Nanobody design against small ribosomal subunit protein uS11

The target is uS11 from Bacteria candidate phyla: MARTAKRTLASGTLFIQATYNNTMVTLADKEGNTVAWSSSGALGFSGAKKGTPFAAAKVGELLGEKAAMMGVKEVDVVIRGVGSGRESALRGFAGKGIEVTRIADDTPVPHNGPRPPKPRRI

The starting nanobody, numbered sequentially along its chain, is: QLQLVESGGGLVQAGGSMRLSCAASGSIINYLMGWHRQAPGKQRELVAAILNDDAQYDDSVKGRFTISRDNTKNTVYLQMNSLKVEDTAVYYCARFRAKRNEWDYWGQGTQVTVSS

Co-folded model of the target and the binder:
Amino acid sequence: MARTAKRTLASGTLFIQATYNNTMVTLADKEGNTVAWSSSGALGFSGAKKGTPFAAAKVGELLGEKAAMMGVKEVDVVIRGVGSGRESALRGFAGKGIEVTRIADDTPVPHNGPRPPKPRRI
Amino acid sequence: QLQLVESGGGLVQAGGSMRLSCAASGSIINYLMGWHRQAPGKQRELVAAILNDDAQYDDSVKGRFTISRDNTKNTVYLQMNSLKVEDTAVYYCARFRAKRNEWDYWGQGTQVTVSS
């Protein structure tokens, strides 16, 4: 980590992506730049435990702490995915005292979003 | 549109090392960049990602893999040490787009095969 001064941010958008095997949480500024992130795998959860509400809550708590250290007062929240941790991550984040001004569900309908090509099997 | 090209994969014996590279056709500054892998019959999983100098790792590779970036070359690296047979997978480089809440650009992937 560089020794630079803490990044400051008054408001932003919190993105929660909850899948069966991971919960990823990112904080972005109003221009859409990612300024902080973490995931359940990065916090030491493994296997099926990465997708649990408990792991998701820990990721949310960490992002709430990061946001508070940056001076964030309020966020919009966008949630994506059907994993069990989506609400738990939000609750963990909100427990750090940052105001949640609105919540949107951005879970895609089928075939939404980018996908890597599959390897060919001949 | 952004292109990502992985290289450096191949066959390696267990316990060995390998370095993957991901060359981007445009700036990666201030983007969350990640390496994912997909083993046969498994879902793709995030292995490591880096935002500026903040690197984070899946627990299965922590202490063995190191993600880094060179912003002047628009390149992300994955140094893989102490490789295990279970690390065998296709490795993909990706860029996270916050506005879309997803990884929106992906490379074609590079195969890593770890033999016992």
């Amino acid at each position: 980590m560089a020794r630079t001064a803490k990044r400051t941010l008054a408001s932003g958008t919190l993105f929660i992506q909850a899948t069966y095997n991971n919960t990823m949480v990112t904080l972005a500024d109003k221009e859409g730049n990612t300024v902080a992130w973490s995931s359940s795998g990065a916090l030491g959860f493994s296997g099926a435990k990465k997708g649990t509400p408990f792991a998701a809550a820990k990721v949310g708590e960490l992002l709430g702490e990061k946001a508070a250290m940056m001076g964030v007062k309020e966020v919009d929240v966008v949630i994506r995915g059907v994993g069990s941790g989506r609400e738990s991550a939000l609750r963990g984040f909100a427990g750090k005292g940052i105001e949640v001004t609105r919540i949107a569900d951005d879970t895609p309908v089928p075939h939404n979003g980018p996908r890597p090509p599959k390897p060919r099997r001949i | 549109q952004l292109q990502l090209v992985e290289s450096g994969g191949g066959l390696v014996q267990a316990g060995g090392s390998m370095r993957l590279s991901c060359a981007a056709s445009g700036s990666i500054i201030n983007y969350l960049m990640g390496w994912h892998r997909q083993a046969p019959g498994k879902q793709r999983e995030l292995v490591a990602a880096i935002l500026n100098d903040d690197a984070q790792y899946d627990d299965s590779v922590k202490g063995r893999f190191t993600i880094s970036r060179d912003n002047t070359k628009n390149t992300v690296y994955l140094q893989m040490n102490s490789l295990k047979v279970e690390d065998t997978a296709v490795y993909y480089c990706a860029r996270f787009r916050a506005k879309r809440n997803e990884w929106d650009y992906w490379g074609q992937g590079t195969q890593v095969t770890v033999s016992s």

All structures and binding outcomes described here are computed, not measured.

1. The first round pairs D58Q in CDR2 with W103I in CDR3. Binder D58 forms a salt bridge with target K50, and W103 rests against target M24. The predicted effect is strongly negative, and the binder can no longer be placed reliably. Losing the charge, the large ring or both may be responsible.

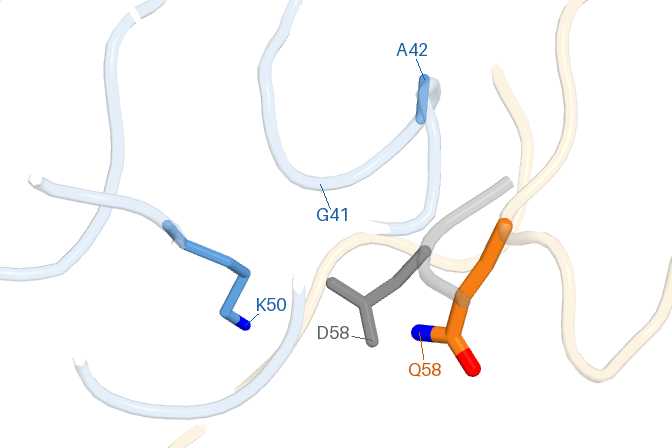
D58Q beside target G41, A42 and K50, with the old side chain gray, the new one orange and target residues blue. These views use one predicted model apiece and draw its polar contacts as dashes; a bond that most other predictions lack is treated as absent in the text.

2. Q56S shortens a CDR2 glutamine that touches target W37, S38 and A42 and hydrogen-bonds to S38 and the W37 backbone. The variant scores far below the running best, still the starting design. No dependable pose emerges. Serine is polar but probably too short to make the same bonds.

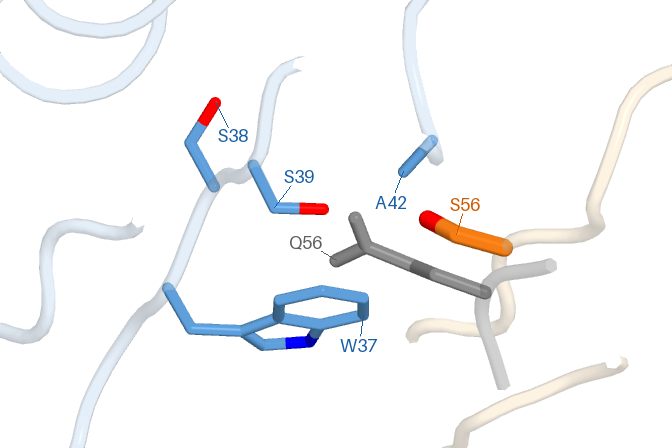
Q56S beside target W37, S38, S39 and A42.

3. Q56I puts a hydrophobic side chain in place of that glutamine beside target W37 and S38. It is predicted to impair binding severely, again leaving the pose uncertain. Isoleucine's side chain cannot hydrogen-bond, so the position seems to need both reach and polarity.

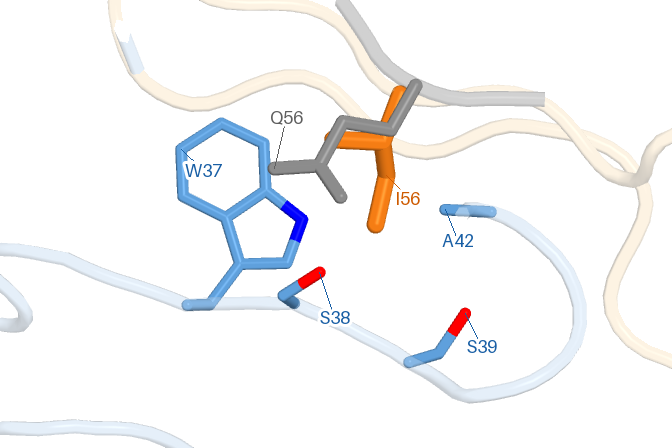
Q56I with target W37, S38, S39 and A42.

4. D58N replaces the aspartate paired with target K50 by a neutral residue of similar shape. The predicted effect is negative, and no reliable pose is found. Since the size hardly changes, the charge probably helps anchor this design.

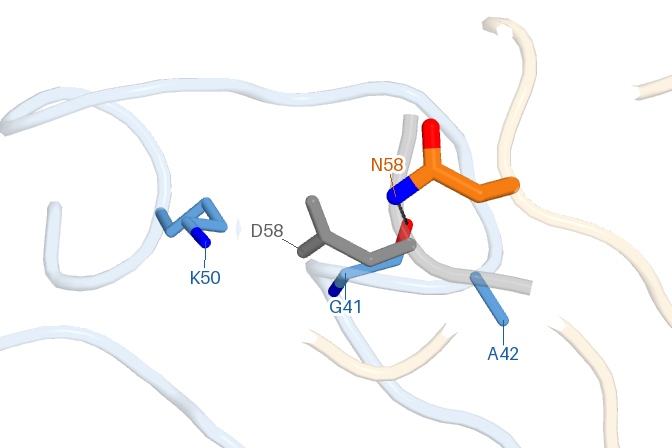
D58N near target G41, A42 and K50.

5. L32I alters a CDR1 leucine lying against target W37. It scores far below the running best, with no trustworthy placement. Both residues are hydrophobic and equal in size, so isoleucine's branching near the backbone may be what fits poorly.

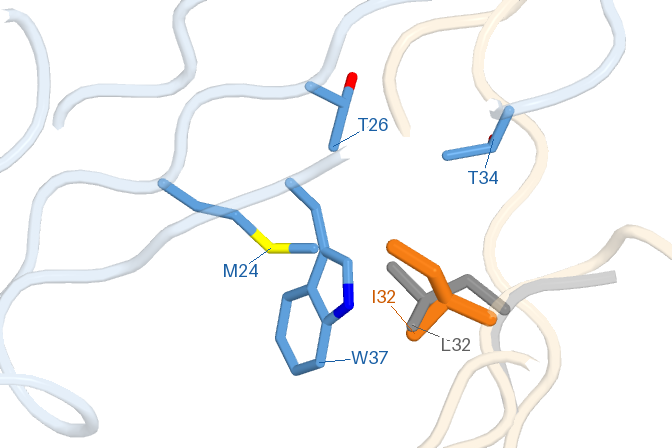
L32I among target M24, T26, T34 and W37.

6. This round combines I29S in CDR1 with F96Y in CDR3. Binder I29 has no lasting target contact, while F96 sits against target M24 and T26. The pair is predicted to improve binding and is carried forward. Y96 keeps both contacts and adds a hydrogen bond to T26, and framework Q43 gains one to target N21. A hydroxyl on the ring plausibly suits the neighboring threonine, but its effect cannot be separated from that of I29S.

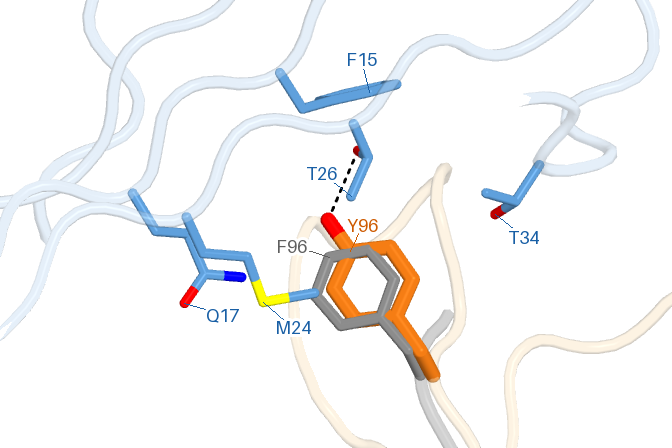
F96Y with target F15, Q17, M24, T26 and T34.

7. D53G removes a CDR2 side chain that makes no consistent contact with the target. The result scores below the new running best. Glycine makes none either, and binder N101 loses its packing against target R80. Local contacts do not explain the decline, though a looser loop might.

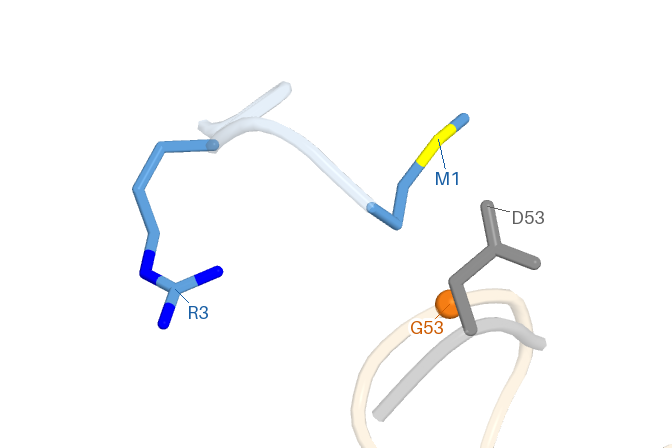
D53G with target M1 and R3.

8. D54T changes the next CDR2 aspartate, which only grazes target W37 and K66. The predicted effect is strongly negative. T54 now leans on W37, while binder L51 loses contact with target A36. The new contact may come at the cost of how CDR2 sits along this strand.

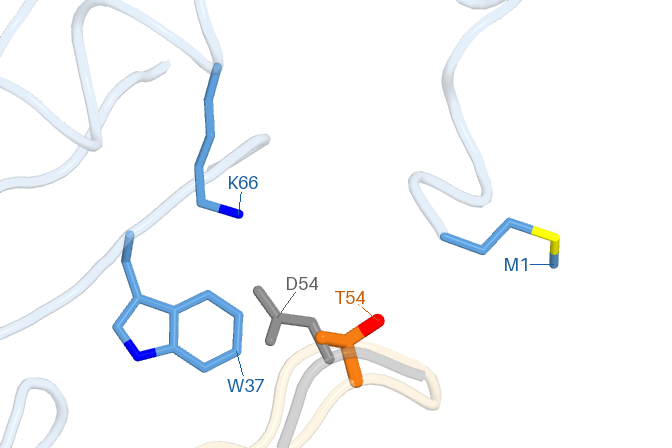
D54T near target M1, W37 and K66.

9. K99R exchanges a CDR3 lysine touching target G32 for another basic residue. It scores about level with the running best and is not kept. Arginine hydrogen-bonds to the backbone of target E31 instead, apparently an even trade.

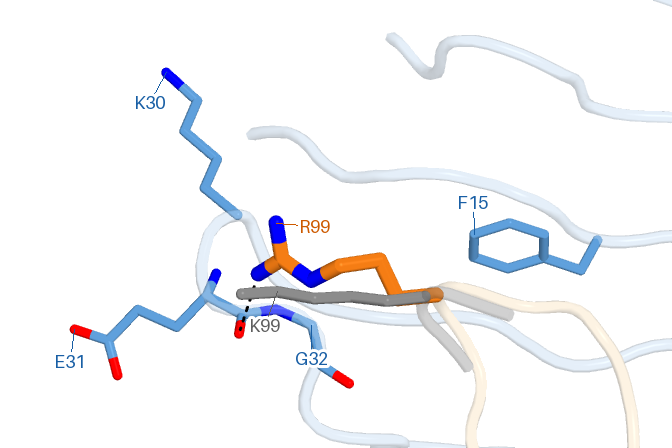
K99R beside target F15, K30, E31 and G32.

10. D58I and N101F come together. Binder D58 pairs with target K50, while N101 in CDR3 touches target F15, Q17 and R80 and hydrogen-bonds to Q17 and R80. Predicted binding is essentially unchanged, and neither mutation is kept. I58 just brushes target G41, and F101 extends its contacts to target I16 and V78. Binder D59, Y96 and E102 lose their polar links to target G41, T26 and R80, respectively. Broader hydrophobic packing may offset these losses and the missing salt bridge at 58.

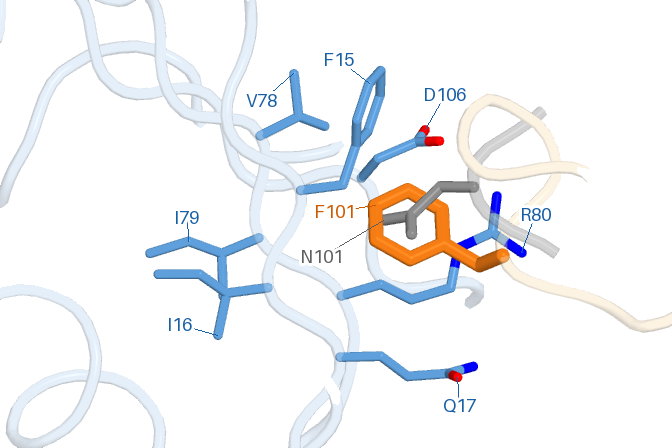
N101F among target F15, I16, Q17, V78 and R80.

11. Q56Y and W103Y place tyrosines at the glutamine bonded to target W37 and S38 and at the tryptophan touching target M24. Together they are predicted to impair binding greatly, and the pose becomes unreliable. Rounds 2 and 3 make position 56 a suspect, but this round isolates neither mutation.

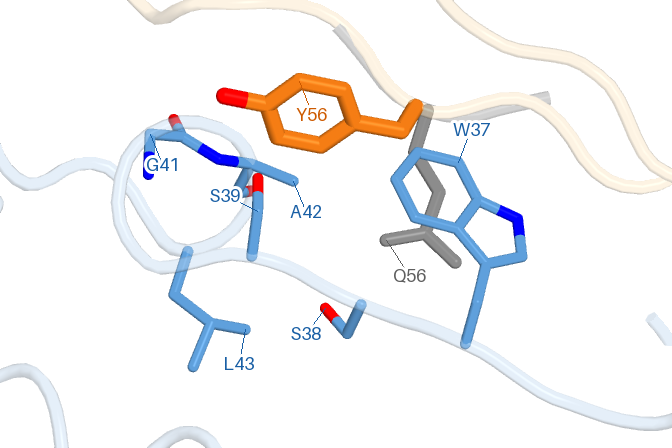
Q56Y, laid onto the earlier design's pose, near target W37, S38, S39 and A42.

12. N101I changes only the asparagine that meets target F15, Q17 and R80. It scores below the running best. Isoleucine keeps the backbone hydrogen bonds and reaches target V78, but the side-chain bond to Q17 disappears, as does the bond from binder Y96 to target T26. The added hydrophobic contact seems too little to compensate.

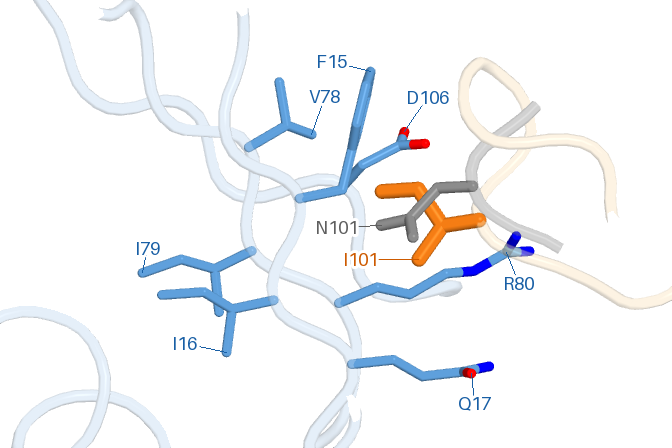
N101I among target F15, Q17, V78 and R80.

13. K99R returns alongside R100P. Binder K99 touches target G32, and the backbone of R100 hydrogen-bonds to target R80. The predicted effect is positive, and both mutations join the running best. R99 now bonds to target T13 and lies against F15, while P100 retains the backbone bond. Binder N101 loses its packing with R80. Since K99R alone is neutral, the gain appears to depend on proline, which may restrain CDR3 and redirect the arginine.

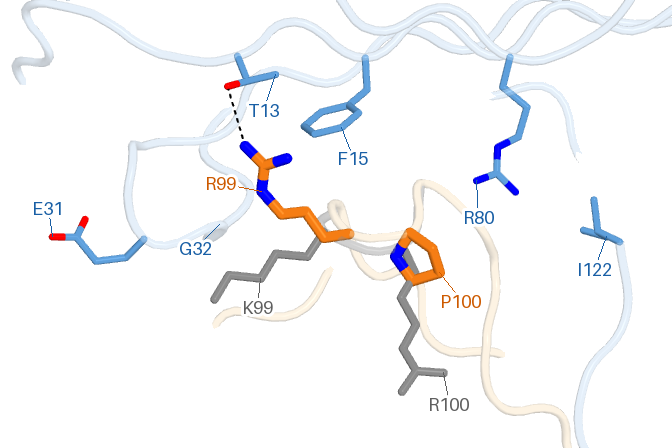
K99R and R100P with target T13, F15, E31, G32 and R80.

14. L32D and N101D introduce acids. Binder L32 contacts target W37, while N101 touches target F15 and bonds through its backbone to Q17. The variant scores far below the running best and has no dependable pose. Burying a charge against either aromatic ring is likely costly, although the mutations are not tested separately.

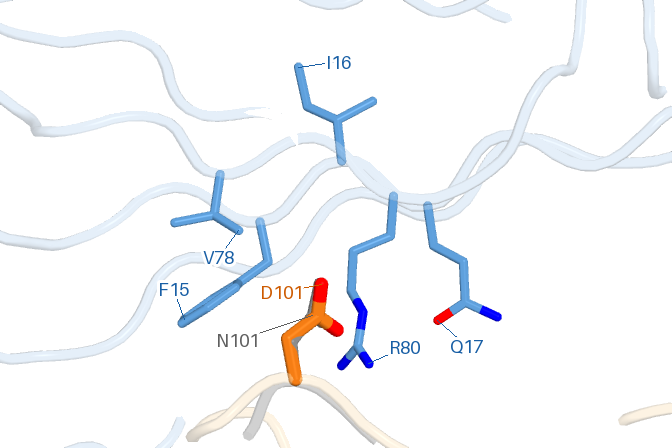
N101D near target F15, I16, Q17, V78 and R80.

15. D58Y replaces the partner of target K50, and P100Y replaces the proline whose backbone bonds to target R80. The pair is predicted to impair binding sharply. Y58 hydrogen-bonds to target N22 and S39 and touches G41 and A42, while Y100 keeps the backbone bond. However, K50 also loses its salt bridge with binder E45, and binder D59 and Y96 lose their bonds to target G41 and T26. Lost charge pairing, a freer CDR3 or both may outweigh the new contacts.

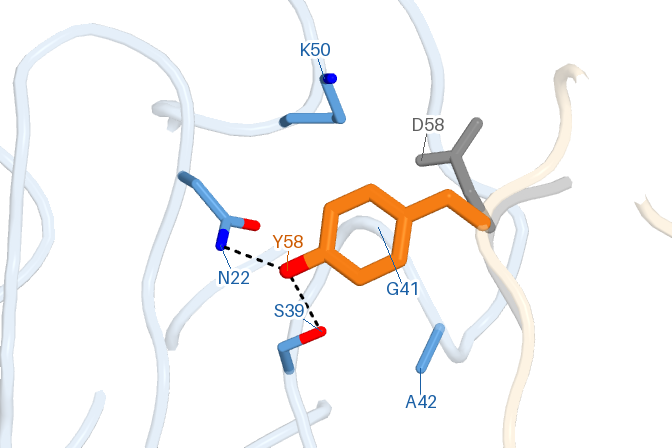
D58Y among target N22, S39, G41, A42 and K50.

16. W103Y is now tried alone, shrinking the ring that rests on target M24. It scores above the running best and is carried forward. The pose shifts, leaving Y103 in only faint contact with target H111. Binder N30 gains packing with target N33 and a backbone-to-backbone bond with T34, and binder R97 meets target F15. In exchange, binder Q43 and Y96 lose their bonds to target N21 and T26, and Q56 loses packing with target S38. The benefit probably comes from the binder settling differently, since tyrosine itself touches so little.

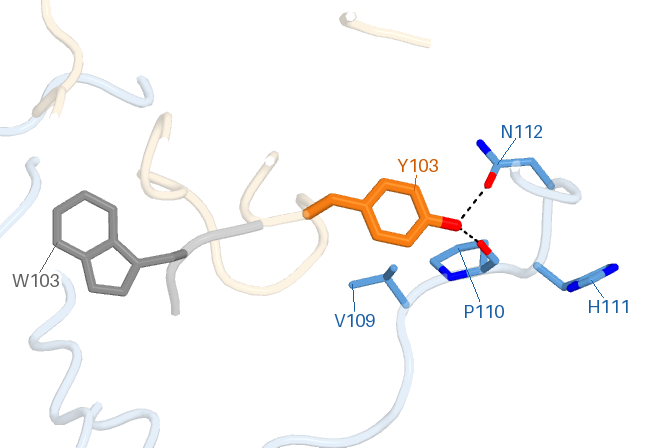
W103Y, with the old binder laid onto the new pose, near target V109, P110, H111 and N112.

17. Q56N is combined with R99G. In the current pose, binder Q56 touches target W37 and A42 and bonds to S38, while R99 bonds to the target E31 backbone and touches G32. The predicted effect is strongly negative. N56 keeps the packing but lacks the S38 bond, G99 merely skims target F15, and binder P100 parts from target V78. A shorter amide and a more flexible loop could each contribute.

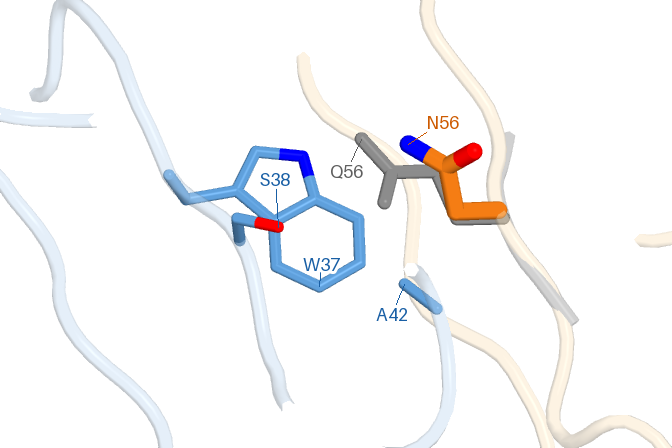
Q56N beside target W37, S38 and A42.

18. R99K and P100L alter the arginine at target E31 and G32 and the proline now seated against target T13 and V78. This variant scores far below the running best. The pose shifts, with K99 touching G32 and the L100 backbone bonding to target R80. Binder Y96 regains target T26 and A98 meets target F15, but the contacts that binder N30 and R97 gained in round 16 vanish. The arginine and proline together may help hold that arrangement.

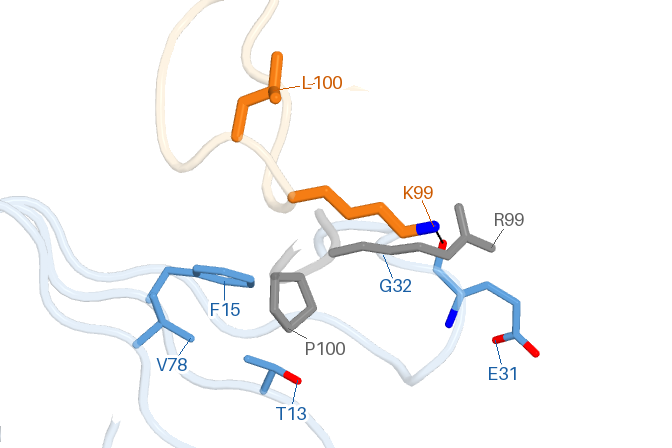
R99K and P100L with target T13, F15, E31, G32 and V78.

19. L32P and A98D change the leucine touching target M24 and W37 and the CDR3 alanine touching target G32 and N33. They are predicted to impair binding severely, and no reliable pose remains. Proline may distort the CDR1 backbone, or aspartate may be too large and charged for the alanine's place.

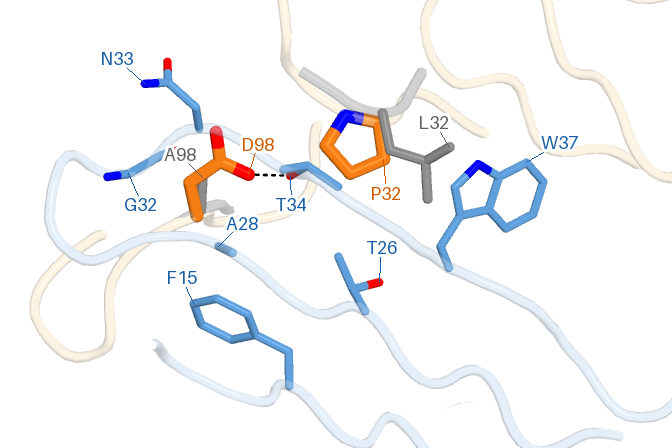
A98D and L32P near target F15, T26, G32, N33 and W37.

The best design overall comes from round 16 and carries I29S, F96Y, K99R, R100P and W103Y. It scores far above the start, and its interface is predicted with confidence.

Its sequence is: QLQLVESGGGLVQAGGSMRLSCAASGSISNYLMGWHRQAPGKQRELVAAILNDDAQYDDSVKGRFTISRDNTKNTVYLQMNSLKVEDTAVYYCARYRARPNEYDYWGQGTQVTVSS

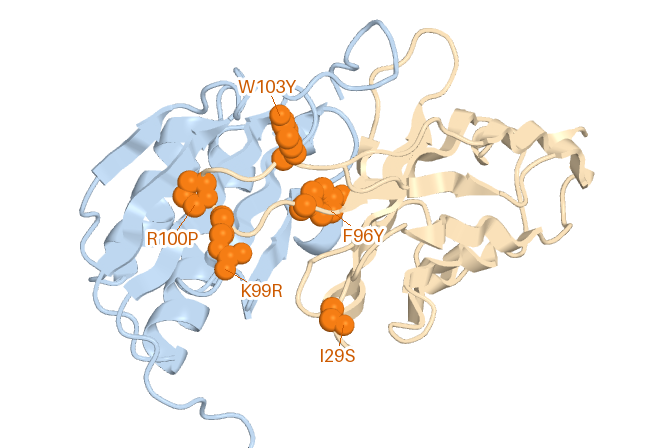
The whole final complex, with the target pale blue, the binder pale orange and side chains that differ from the start as orange spheres.

The predictions favor a binder that surrounds target W37 with the hydrophobic side chains of L32, A49 and L51. Beside them, position 56 prefers glutamine, which is long and polar enough to bond to target S38. Acids at binder 45 and 58 pair with target K50, and binder N30 holds target N33 and T34.

In CDR3, the favored arrangement has tyrosine at 96 against target M24, a small residue at 98, and arginine followed by proline at 99 and 100. Tyrosine is preferred to tryptophan at 103, apparently for the pose it permits. Binder R97 and D104 form salt bridges with target D106 and R80, respectively, though neither binder position is tested and R97 also lies near the like charge of R80.

The predictions disfavor replacing L32 or Q56, even conservatively, as well as D53G, D54T and N101I. Removing the charge at 58 is tolerated only when D58I accompanies N101F. Extra contacts at one position are no guarantee of better predicted binding, so each must be weighed against what the rest of the interface loses.